Redesigning a two-helix face against a WYL domain protein

The target is a WYL domain-containing protein from Actinomycetes, and the chain used here may be just one domain of it. The binder is a 72-residue minibinder made of helices. Nothing below was measured in a lab: the structures are computed, and each effect is called from a structure prediction model's own scoring of the interface.

Target sequence: PDPDLSRYTSRAISTSAYRYQARFTLHVNAETAAERITPTTAALEPIDEHSCTLRTGSNSLDELAIYVTTKGFDFQVHEPPELVEHIRTLAARLTSATDQHPPTSS

Starting binder sequence: REELERLIRIIEEAAERVESQMALNFVADLVWMTARSIGLSPEELRELVRSQERILREFRRRQAAREAAAAQ

Predicted complex (target, then binder):
């Protein structure tokens, strides 16, 4: 682990009284994630040179889903169960939106 | 420095105008990315984080107060 990254992972306000506390694995290391994520809104904890844990909170499942997906990293959602289901529903809606335009493989 | 003050003002002004925590969080991330890109010192980055924390905490407090008033 990179010791410089620990300075940023402990300063999130996401532990306040938000209704939902989200946990994701991002498929980039914590140093790379920290380039785009202020420690003010989210905590990053290193896992290894290719991944890190992201914790953040919100009163809105939509806000959590938009936040994580717009960072541009591949990820896995772990908690809370309501968010997992919300993202599953969103993915189905997005898939349906493009059903008349099947994906082009290469 | 003057660049730091400008960045903090951007977050402050956004907090006064938006009603969405999501919108403010995006501004905070954009300001953070900008601060790192223009090379603010570690001391300036720490001050930015403290200022962001204060601004976002105050925004959340006002949002909670508005929700409580609406429930009345």
């Amino acid at each position: 682990p990179d010791p410089d990254l620990s300075r940023y992972t402990s300063r999130a306000i996401s532990t306040s009284a938000y209704r939902y506390q989200a946990r994701f694995t991002l498929h980039v290391n914590a140093e790379t994630a920290a380039e785009r994520i202020t420690p003010t809104t989210a905590a990053l904890e290193p896992i290894d040179e290719h991944s890190c844990t992201l914790r953040t909170g919100s009163n809105s499942l939509d806000e959590l889903a938009i936040y994580v997906t717009t960072k541009g990293f591949d990820f896995q959602v772990h908690e809370p169960p309501e968010l997992v289901e919300h993202i599953r529903t969103l993915a189905a809606r997005l898939t349906s939106a493009t059903d008349q335009h099947p994906p082009t493989s290469s | 420095r003057e660049e730091l003050e400008r960045l903090i003002r951007i977050i402050e002004e956004a907090a006064e105008r938006v009603e969405s925590q999501m919108a403010l969080n995006f501004v905070a991330d954009l300001v953070w990315m900008t601060a790192r890109s223009i090379g603010l010192s570690p001391e300036e980055l720490r001050e930015l984080v403290r200022s962001q924390e204060r601004i976002l905490r105050e925004f959340r407090r006002r949002q909670a107060a508005r929700e409580a008033a609406a429930a009345q």

The starting binder lays its second and third helices on the target. Helix 2 carries Asp29, which hydrogen-bonds to the backbone of the target's Thr38 and to the target's Tyr67, and forms a salt bridge with the target's Lys71. Nearby, the binder's Trp32 lies on the target's Thr38 and Pro39 and hydrogen-bonds to the backbone of Ala34. Met22 rests on Glu63 and Ile66, Asn25 on Thr41, and Met33 on Arg36, all in the target. From helix 3, Gln52 hydrogen-bonds to the target's Thr38 and Thr40, Val49 covers Pro39, Glu53 touches Ile13 and Thr40, Leu56 touches Ile13, and Arg60 reaches Tyr18. The target surface is therefore mixed: a threonine-rich loop, some greasy patches and several charges.

Each step below is tried on the running best, the strongest design so far by prediction.

1. What happens if helix 3 changes at two neighboring contacts, with V49D and E53N? Result: the pair is computed to be unfavorable, and the starting design stays the running best. Val49 had covered the target's Pro39, and Glu53 had touched Ile13 and Thr40; neither new side chain is placed with confidence. A charged Asp is probably a poor partner for proline, but the two edits are not separated.

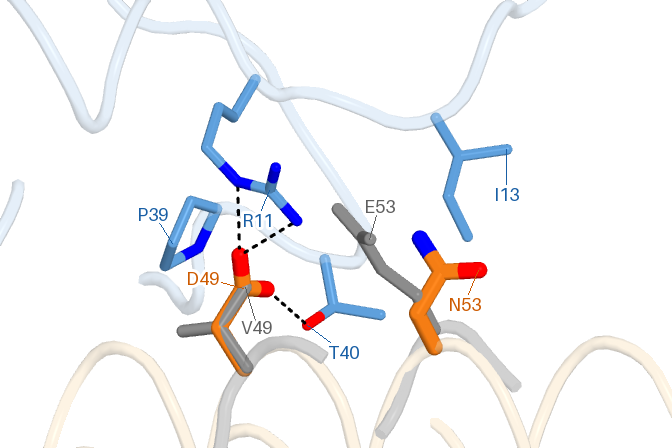
Close-up of V49D and E53N, with the old side chains in gray, the new ones in orange and the target's Arg11, Ile13, Pro39 and Thr40 in blue. Here and below, any dashes link polar atoms that lie close in one sampled model; the text follows the consensus of the predictions, so the two can differ.

2. Can two long side chains at the edges be shortened, with M33S and R60A? Result: predicted binding is about the same, so the running best does not change. Met33 loses its packing on the target's Arg36, and Ser33 only grazes Glu35. Ala60 no longer reaches Tyr18. Leu56 picks up Thr40 while Glu53 lets go of it. Both original contacts look dispensable here, perhaps because each was a single touch.

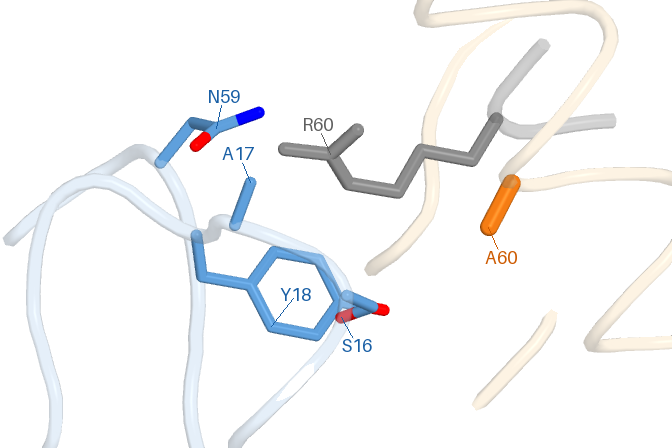
Close-up of R60A, with the target's Ser16, Ala17, Tyr18 and Asn59.

3. Does the length of an acidic side chain matter, with D29E and E53D? Result: no clear predicted change, and the starting design is kept. Asp29 had two hydrogen bonds and a salt bridge with the target's Lys71. Glu29 gives up those hydrogen bonds but keeps the Lys71 salt bridge and adds one with Arg36. Asp53 only just reaches Thr40, and Asn25 loses Thr41. Retained negative charge at position 29 may offset what is lost.

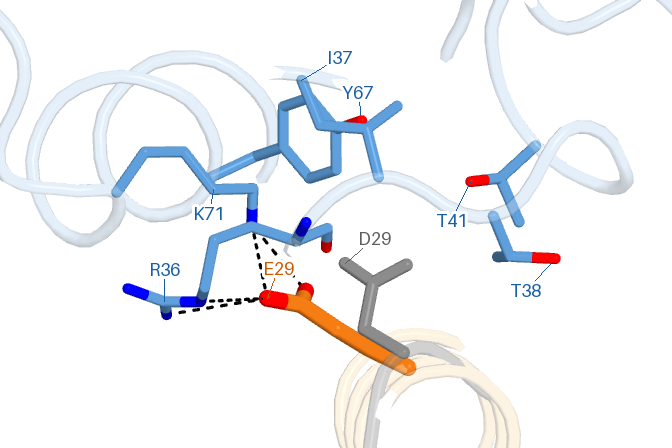
Close-up of D29E, with the target's Arg36, Ile37, Thr38, Thr41, Tyr67 and Lys71.

4. How does the interface respond to Q21E together with Q52N? Result: predicted binding is weaker, and the edits are dropped. Gln21 had made only slight contact with the target's Tyr18 and Glu63, whereas Gln52 had hydrogen-bonded to Thr38 and Thr40. Neither replacement settles into a trusted position. Asn has the same amide as Gln on a shorter side chain, so reach may be the problem, though Q21E could share the blame.

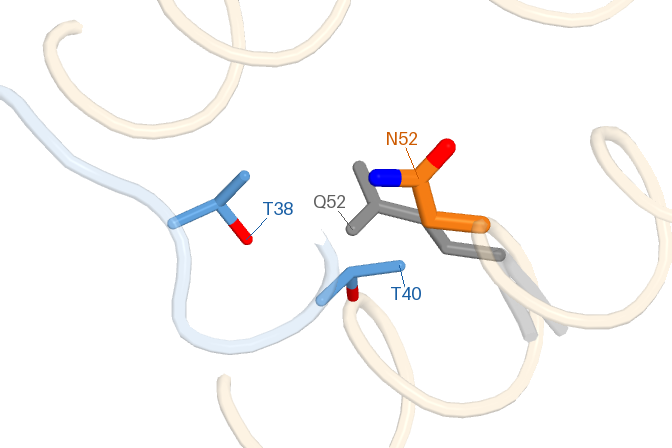
Close-up of Q52N, with the target's Thr38 and Thr40.

5. What do F26M and M33S do together? Result: the prediction barely moves, and the running best remains the starting design. Phe26 had lightly touched the target's Ile66 and Thr70, and Met33 had rested on Arg36. The model is unsure where either new side chain goes, so the contacts do not explain why the pair is tolerated.

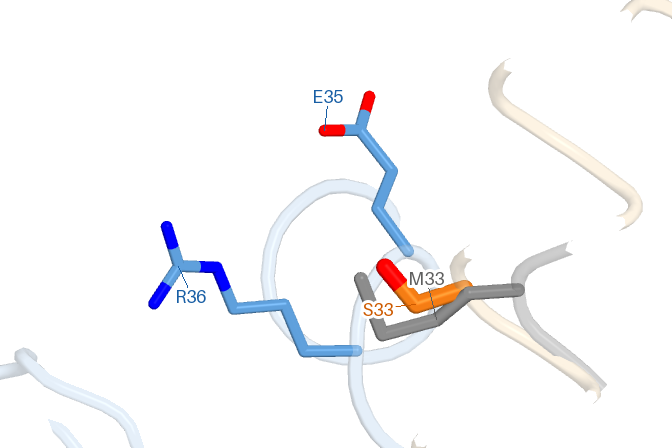
Close-up of M33S, with the target's Glu35 and Arg36.

6. Could aromatic side chains serve at two positions, with D29W and R57Y? Result: a predicted loss, so neither edit is carried forward. Asp29 had bonded to the backbone of the target's Thr38, to Tyr67 and to Lys71, while Arg57 had made only a slight contact with Ile13. Trp29 cannot replace the acid's negative charge, which likely contributes to the loss, but R57Y was changed at the same time.

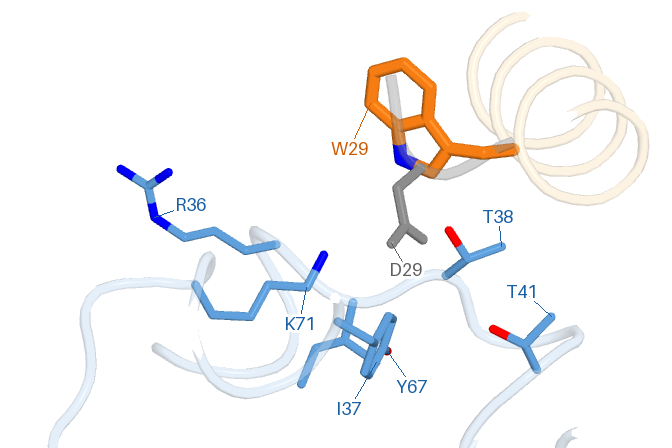
Close-up of D29W, with the target's Arg36, Ile37, Thr38, Thr41, Tyr67 and Lys71.

7. Is another aromatic good enough on helix 2, with W32Y and R50E? Result: the edits are computed to be unfavorable, and the running best stands. Trp32 had covered the target's Thr38 and Pro39 and hydrogen-bonded to the backbone of Ala34; Arg50 had no steady contact. Tyr32 is aromatic but smaller, so it may cover less of this surface. The charge reversal at position 50 remains a possible contributor.

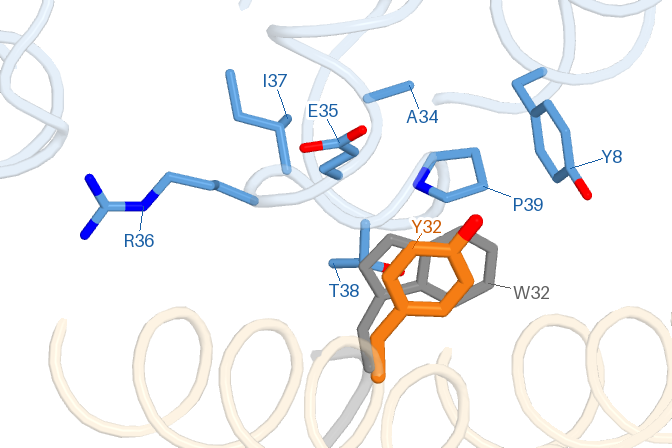
Close-up of W32Y, with the variant laid onto the earlier design's pose and the target's Tyr8, Ala34, Glu35, Arg36, Ile37, Thr38 and Pro39.

8. What if polarity is swapped in both directions, with M33N and Q52L? Result: predicted binding is weaker, and the starting design is retained. Gln52 had hydrogen-bonded to the target's Thr38 and Thr40, and Met33 had rested on Arg36. Leu52 is of similar bulk to Gln but cannot form side-chain hydrogen bonds, a plausible cause of the loss, with M33N not ruled out.

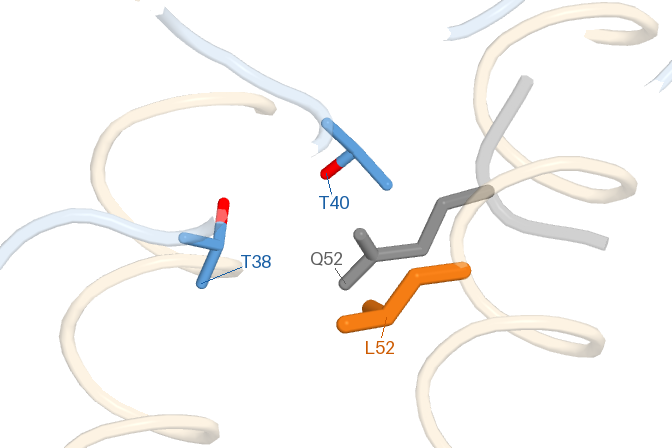
Close-up of Q52L, with the target's Thr38 and Thr40.

9. What does a long, charged side chain do in place of a greasy one, with L56K alone? Result: a predicted gain, and this design becomes the running best. Leu56 had touched the target's Ile13. Lys56 instead hydrogen-bonds to the side chains of Thr40 and Thr41 and to the backbone of Thr40. The whole pose shifts: Phe26 now packs on Tyr67, and Asp29 adds a hydrogen bond to Thr41, while Met22 loses Ile66 and Arg60 loses Tyr18. A polar side chain with reach seems to suit this threonine loop better than leucine.

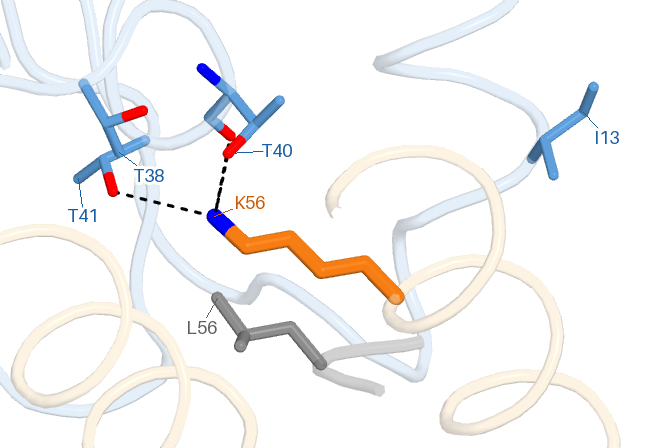
Close-up of L56K, with the target's Ile13, Thr38, Thr40 and Thr41.

10. With Lys56 in place, how do F26E and Q52N fare? Result: the pair is a predicted loss, and the L56K design remains the running best. Phe26 had been lying on the target's Ile66 and Tyr67, and Gln52 had been bonded to Thr38 and Thr40. A charged Glu26 probably sits poorly against that largely nonpolar patch. Asn52 again appears in a weaker pair, but again not alone.

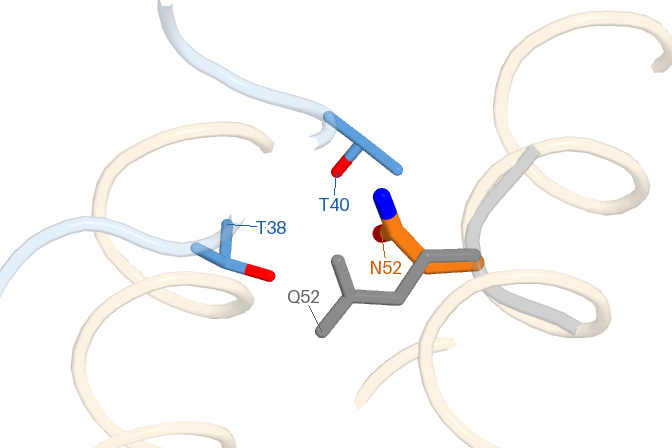
Close-up of Q52N, with the variant laid onto the earlier design's pose and the target's Thr38 and Thr40.

11. Can smaller side chains take over at two contact positions, with W32I and K56T? Result: predicted binding is far weaker, and both edits are discarded. Trp32 had covered Thr38 and Pro39 and bonded to the backbone of Ala34, and Lys56 had bonded to Thr40 and Thr41, all in the target. Ile32 cannot make a side-chain hydrogen bond, and Thr56 is much shorter than Lys. Either change could account for the large drop.

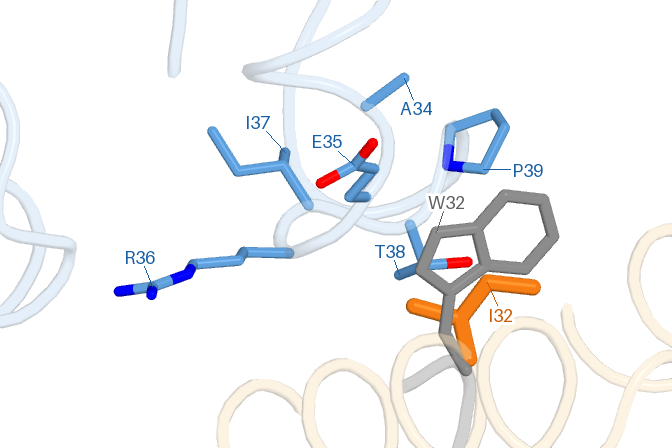
Close-up of W32I, with the variant laid onto the earlier design's pose and the target's Ala34, Glu35, Arg36, Ile37, Thr38 and Pro39.

12. What does M33S do by itself? Result: it leaves predicted binding about the same, so the running best keeps Met33. Met33 had rested on the target's Arg36; Ser33 instead hydrogen-bonds to the backbone of Glu35. One modest contact replaces another, which may be why the prediction hardly moves.

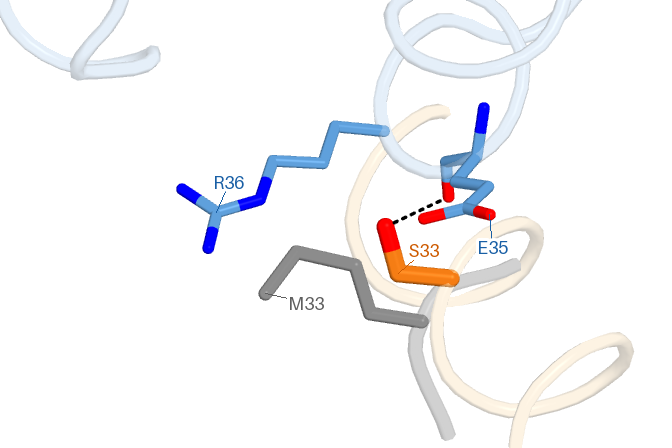
Close-up of M33S, with the target's Glu35 and Arg36.

13. How much change will the middle of helix 2 accept, with F26Y and A28V? Result: the pair is computed to be strongly unfavorable, and it is set aside. Phe26 had packed on the target's Ile66 and Tyr67, and Ala28 had lightly touched Thr38 and Thr41. Tyr26 adds a polar hydroxyl near a greasy patch, and Val28 adds bulk beside the loop. Either could be at fault, and neither is placed confidently.

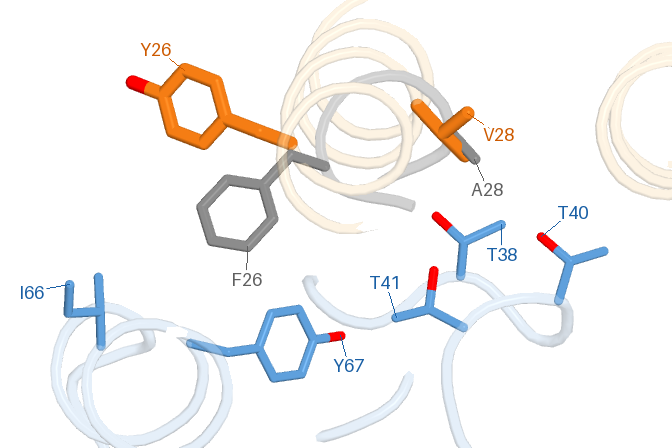
Close-up of F26Y and A28V, with the target's Thr38, Thr40, Thr41, Ile66 and Tyr67.

14. Does the interface need two of its positive charges, tested with R36M and K56Q? Result: a large predicted loss, and the running best is unchanged. The binder's Arg36 had lain against the target's Glu35, an oppositely charged partner, and Lys56 had bonded to Thr40 and Thr41. Gln56 is polar but shorter than Lys and uncharged. Both edits remove positive charge, a likely common thread, though their shares are unknown.

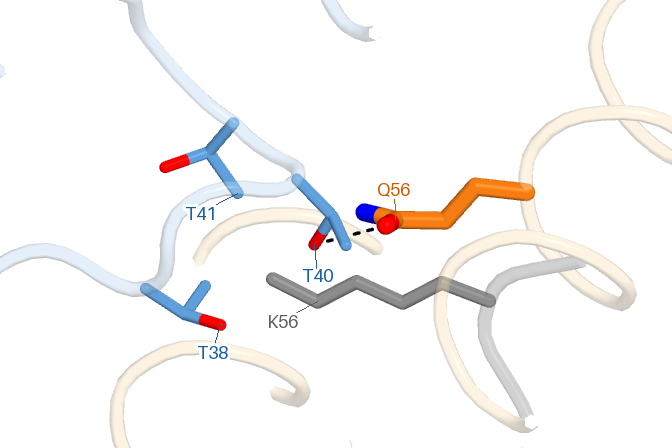
Close-up of K56Q, with the target's Thr38, Thr40 and Thr41.

15. Can an acid stand in for an amide, with Q52E alone? Result: there is no real predicted difference, and Gln52 is kept. Glu52 preserves the hydrogen bonds to the target's Thr38 and Thr40 and the packing on both. Glu and Gln are nearly the same size and both polar, which fits the even outcome.

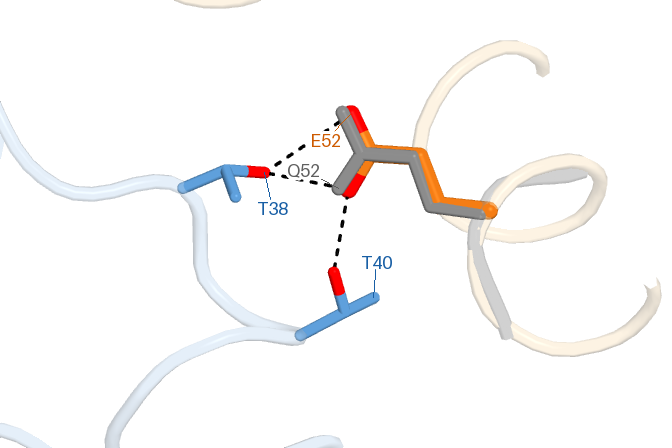
Close-up of Q52E, with the old binder laid onto the new pose and the target's Thr38 and Thr40.

16. What follows from F26M joined by T34E? Result: predicted binding is stronger, and this design takes over as the running best. Met26 rests on the target's Ile66 and Tyr67, just as Phe26 did, so a flexible nonpolar side chain appears to suit the patch. Position 34 has no steady target contact before or after. The contacts do not show where the gain comes from, or which edit brings it.

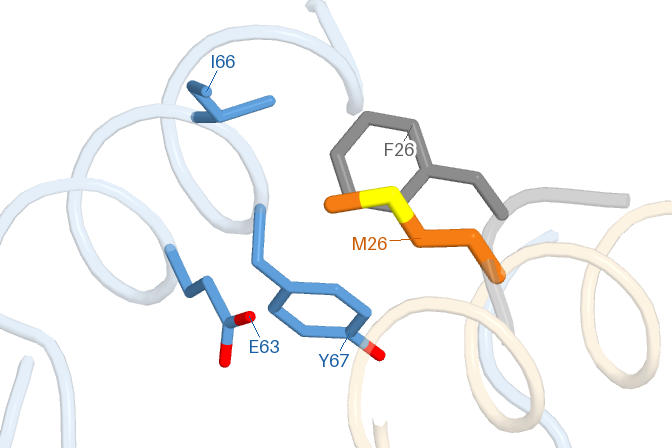
Close-up of F26M, with the target's Glu63, Ile66 and Tyr67.

17. In this new background, how do M33S and S51A behave? Result: they are a predicted loss, so Met33 and Ser51 stay. Ser33 again trades packing on the target's Arg36 for a hydrogen bond to the backbone of Glu35. Position 51 touches nothing in either version, and Glu53 loses Thr40. That lost contact may matter, but the pair does not say which edit is responsible.

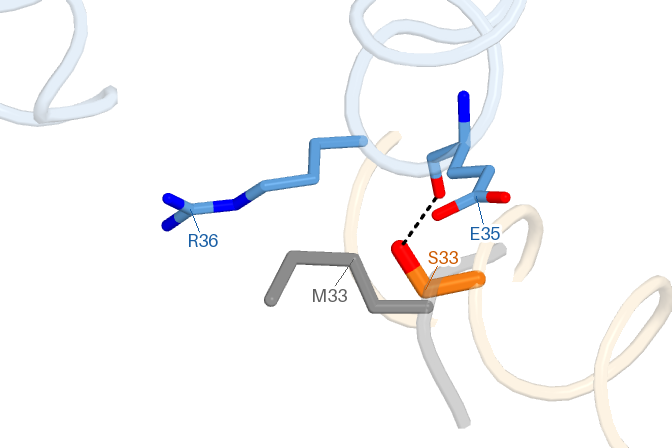
Close-up of M33S, with the target's Glu35 and Arg36.

18. And M33S alone, in the same background? Result: it is computed to be unfavorable, and the running best holds. The contact swap matches step 12, where the prediction was level, so the value of Met33 seems to depend on the rest of the binder. Here the edit is weaker even without S51A. The local contacts do not explain why the background matters.

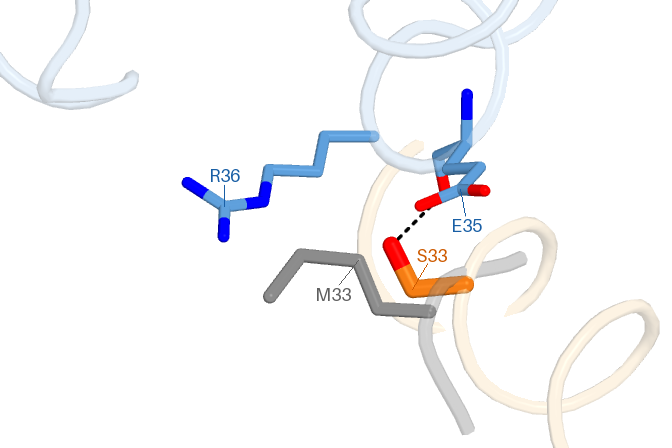
Close-up of M33S in the later background, with the target's Glu35 and Arg36.

19. Can edits away from the target matter, with R1N and V31A? Result: a large predicted gain, and the pair is carried forward. Neither position has a steady target contact before or after, and the listed change is a loss, Glu53 letting go of the target's Thr40. The contacts therefore do not explain the improvement, and the two edits are not separated.

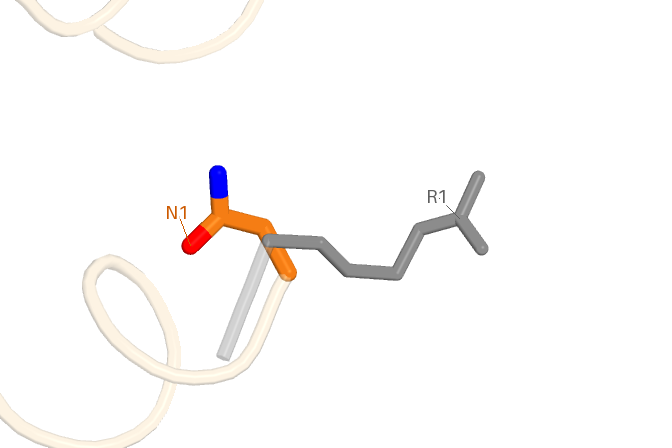
Close-up of R1N, with the old binder laid onto the new pose and no target residue close enough to be drawn.

The design from step 19 is the overall best, and its predicted binding is far stronger than that of the start. It carries R1N, F26M, V31A, T34E and L56K.

Final binder sequence: NEELERLIRIIEEAAERVESQMALNMVADLAWMEARSIGLSPEELRELVRSQERIKREFRRRQAAREAAAAQ

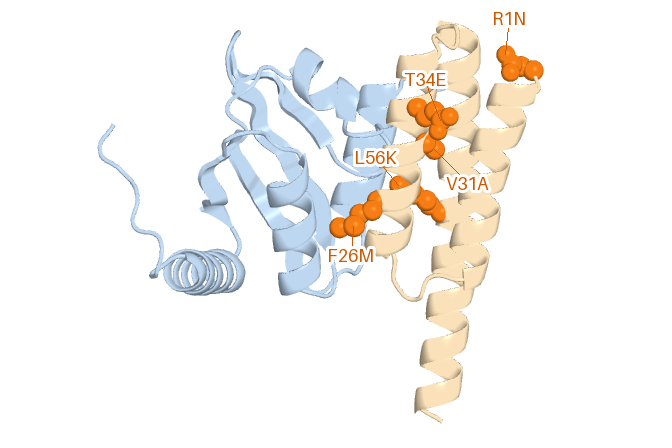
The whole final complex, with the target in pale blue, the binder in pale orange and the side chains that differ from the start as orange spheres.

What does this target want from a binder? The predictions favor a polar grip on the loop from Thr38 to Thr41. At position 56, lysine is the clearest lesson: it beats leucine on its own, and the Thr and Gln versions both fall in much weaker pairs. At position 52, Gln or Glu works equally well, while the shorter Asn and the nonpolar Leu appear only in losing pairs.

Position 29 favors an acid facing the target's Lys71. Asp and Glu both hold up, whereas Trp comes with a loss. Position 32 favors tryptophan over the target's Thr38 and Pro39, since Tyr and Ile each appear in weaker designs, though never alone.

Position 26 favors a nonpolar side chain on the target's Ile66 and Tyr67. Phe and Met both serve, while Glu and Tyr come with losses in pairs. Val49 on Pro39 is best left nonpolar, on the thinner evidence of one paired edit. Met33 is worth keeping in the later background, even though serine was harmless earlier.

The things to avoid, as far as these predictions go, are shortening the side chains that reach the threonine loop, removing the acid near Lys71, and putting charge against the greasy patches. The gains that came with T34E, R1N and V31A also suggest testing positions outside the contact area, without assuming that the contacts will reveal why they help.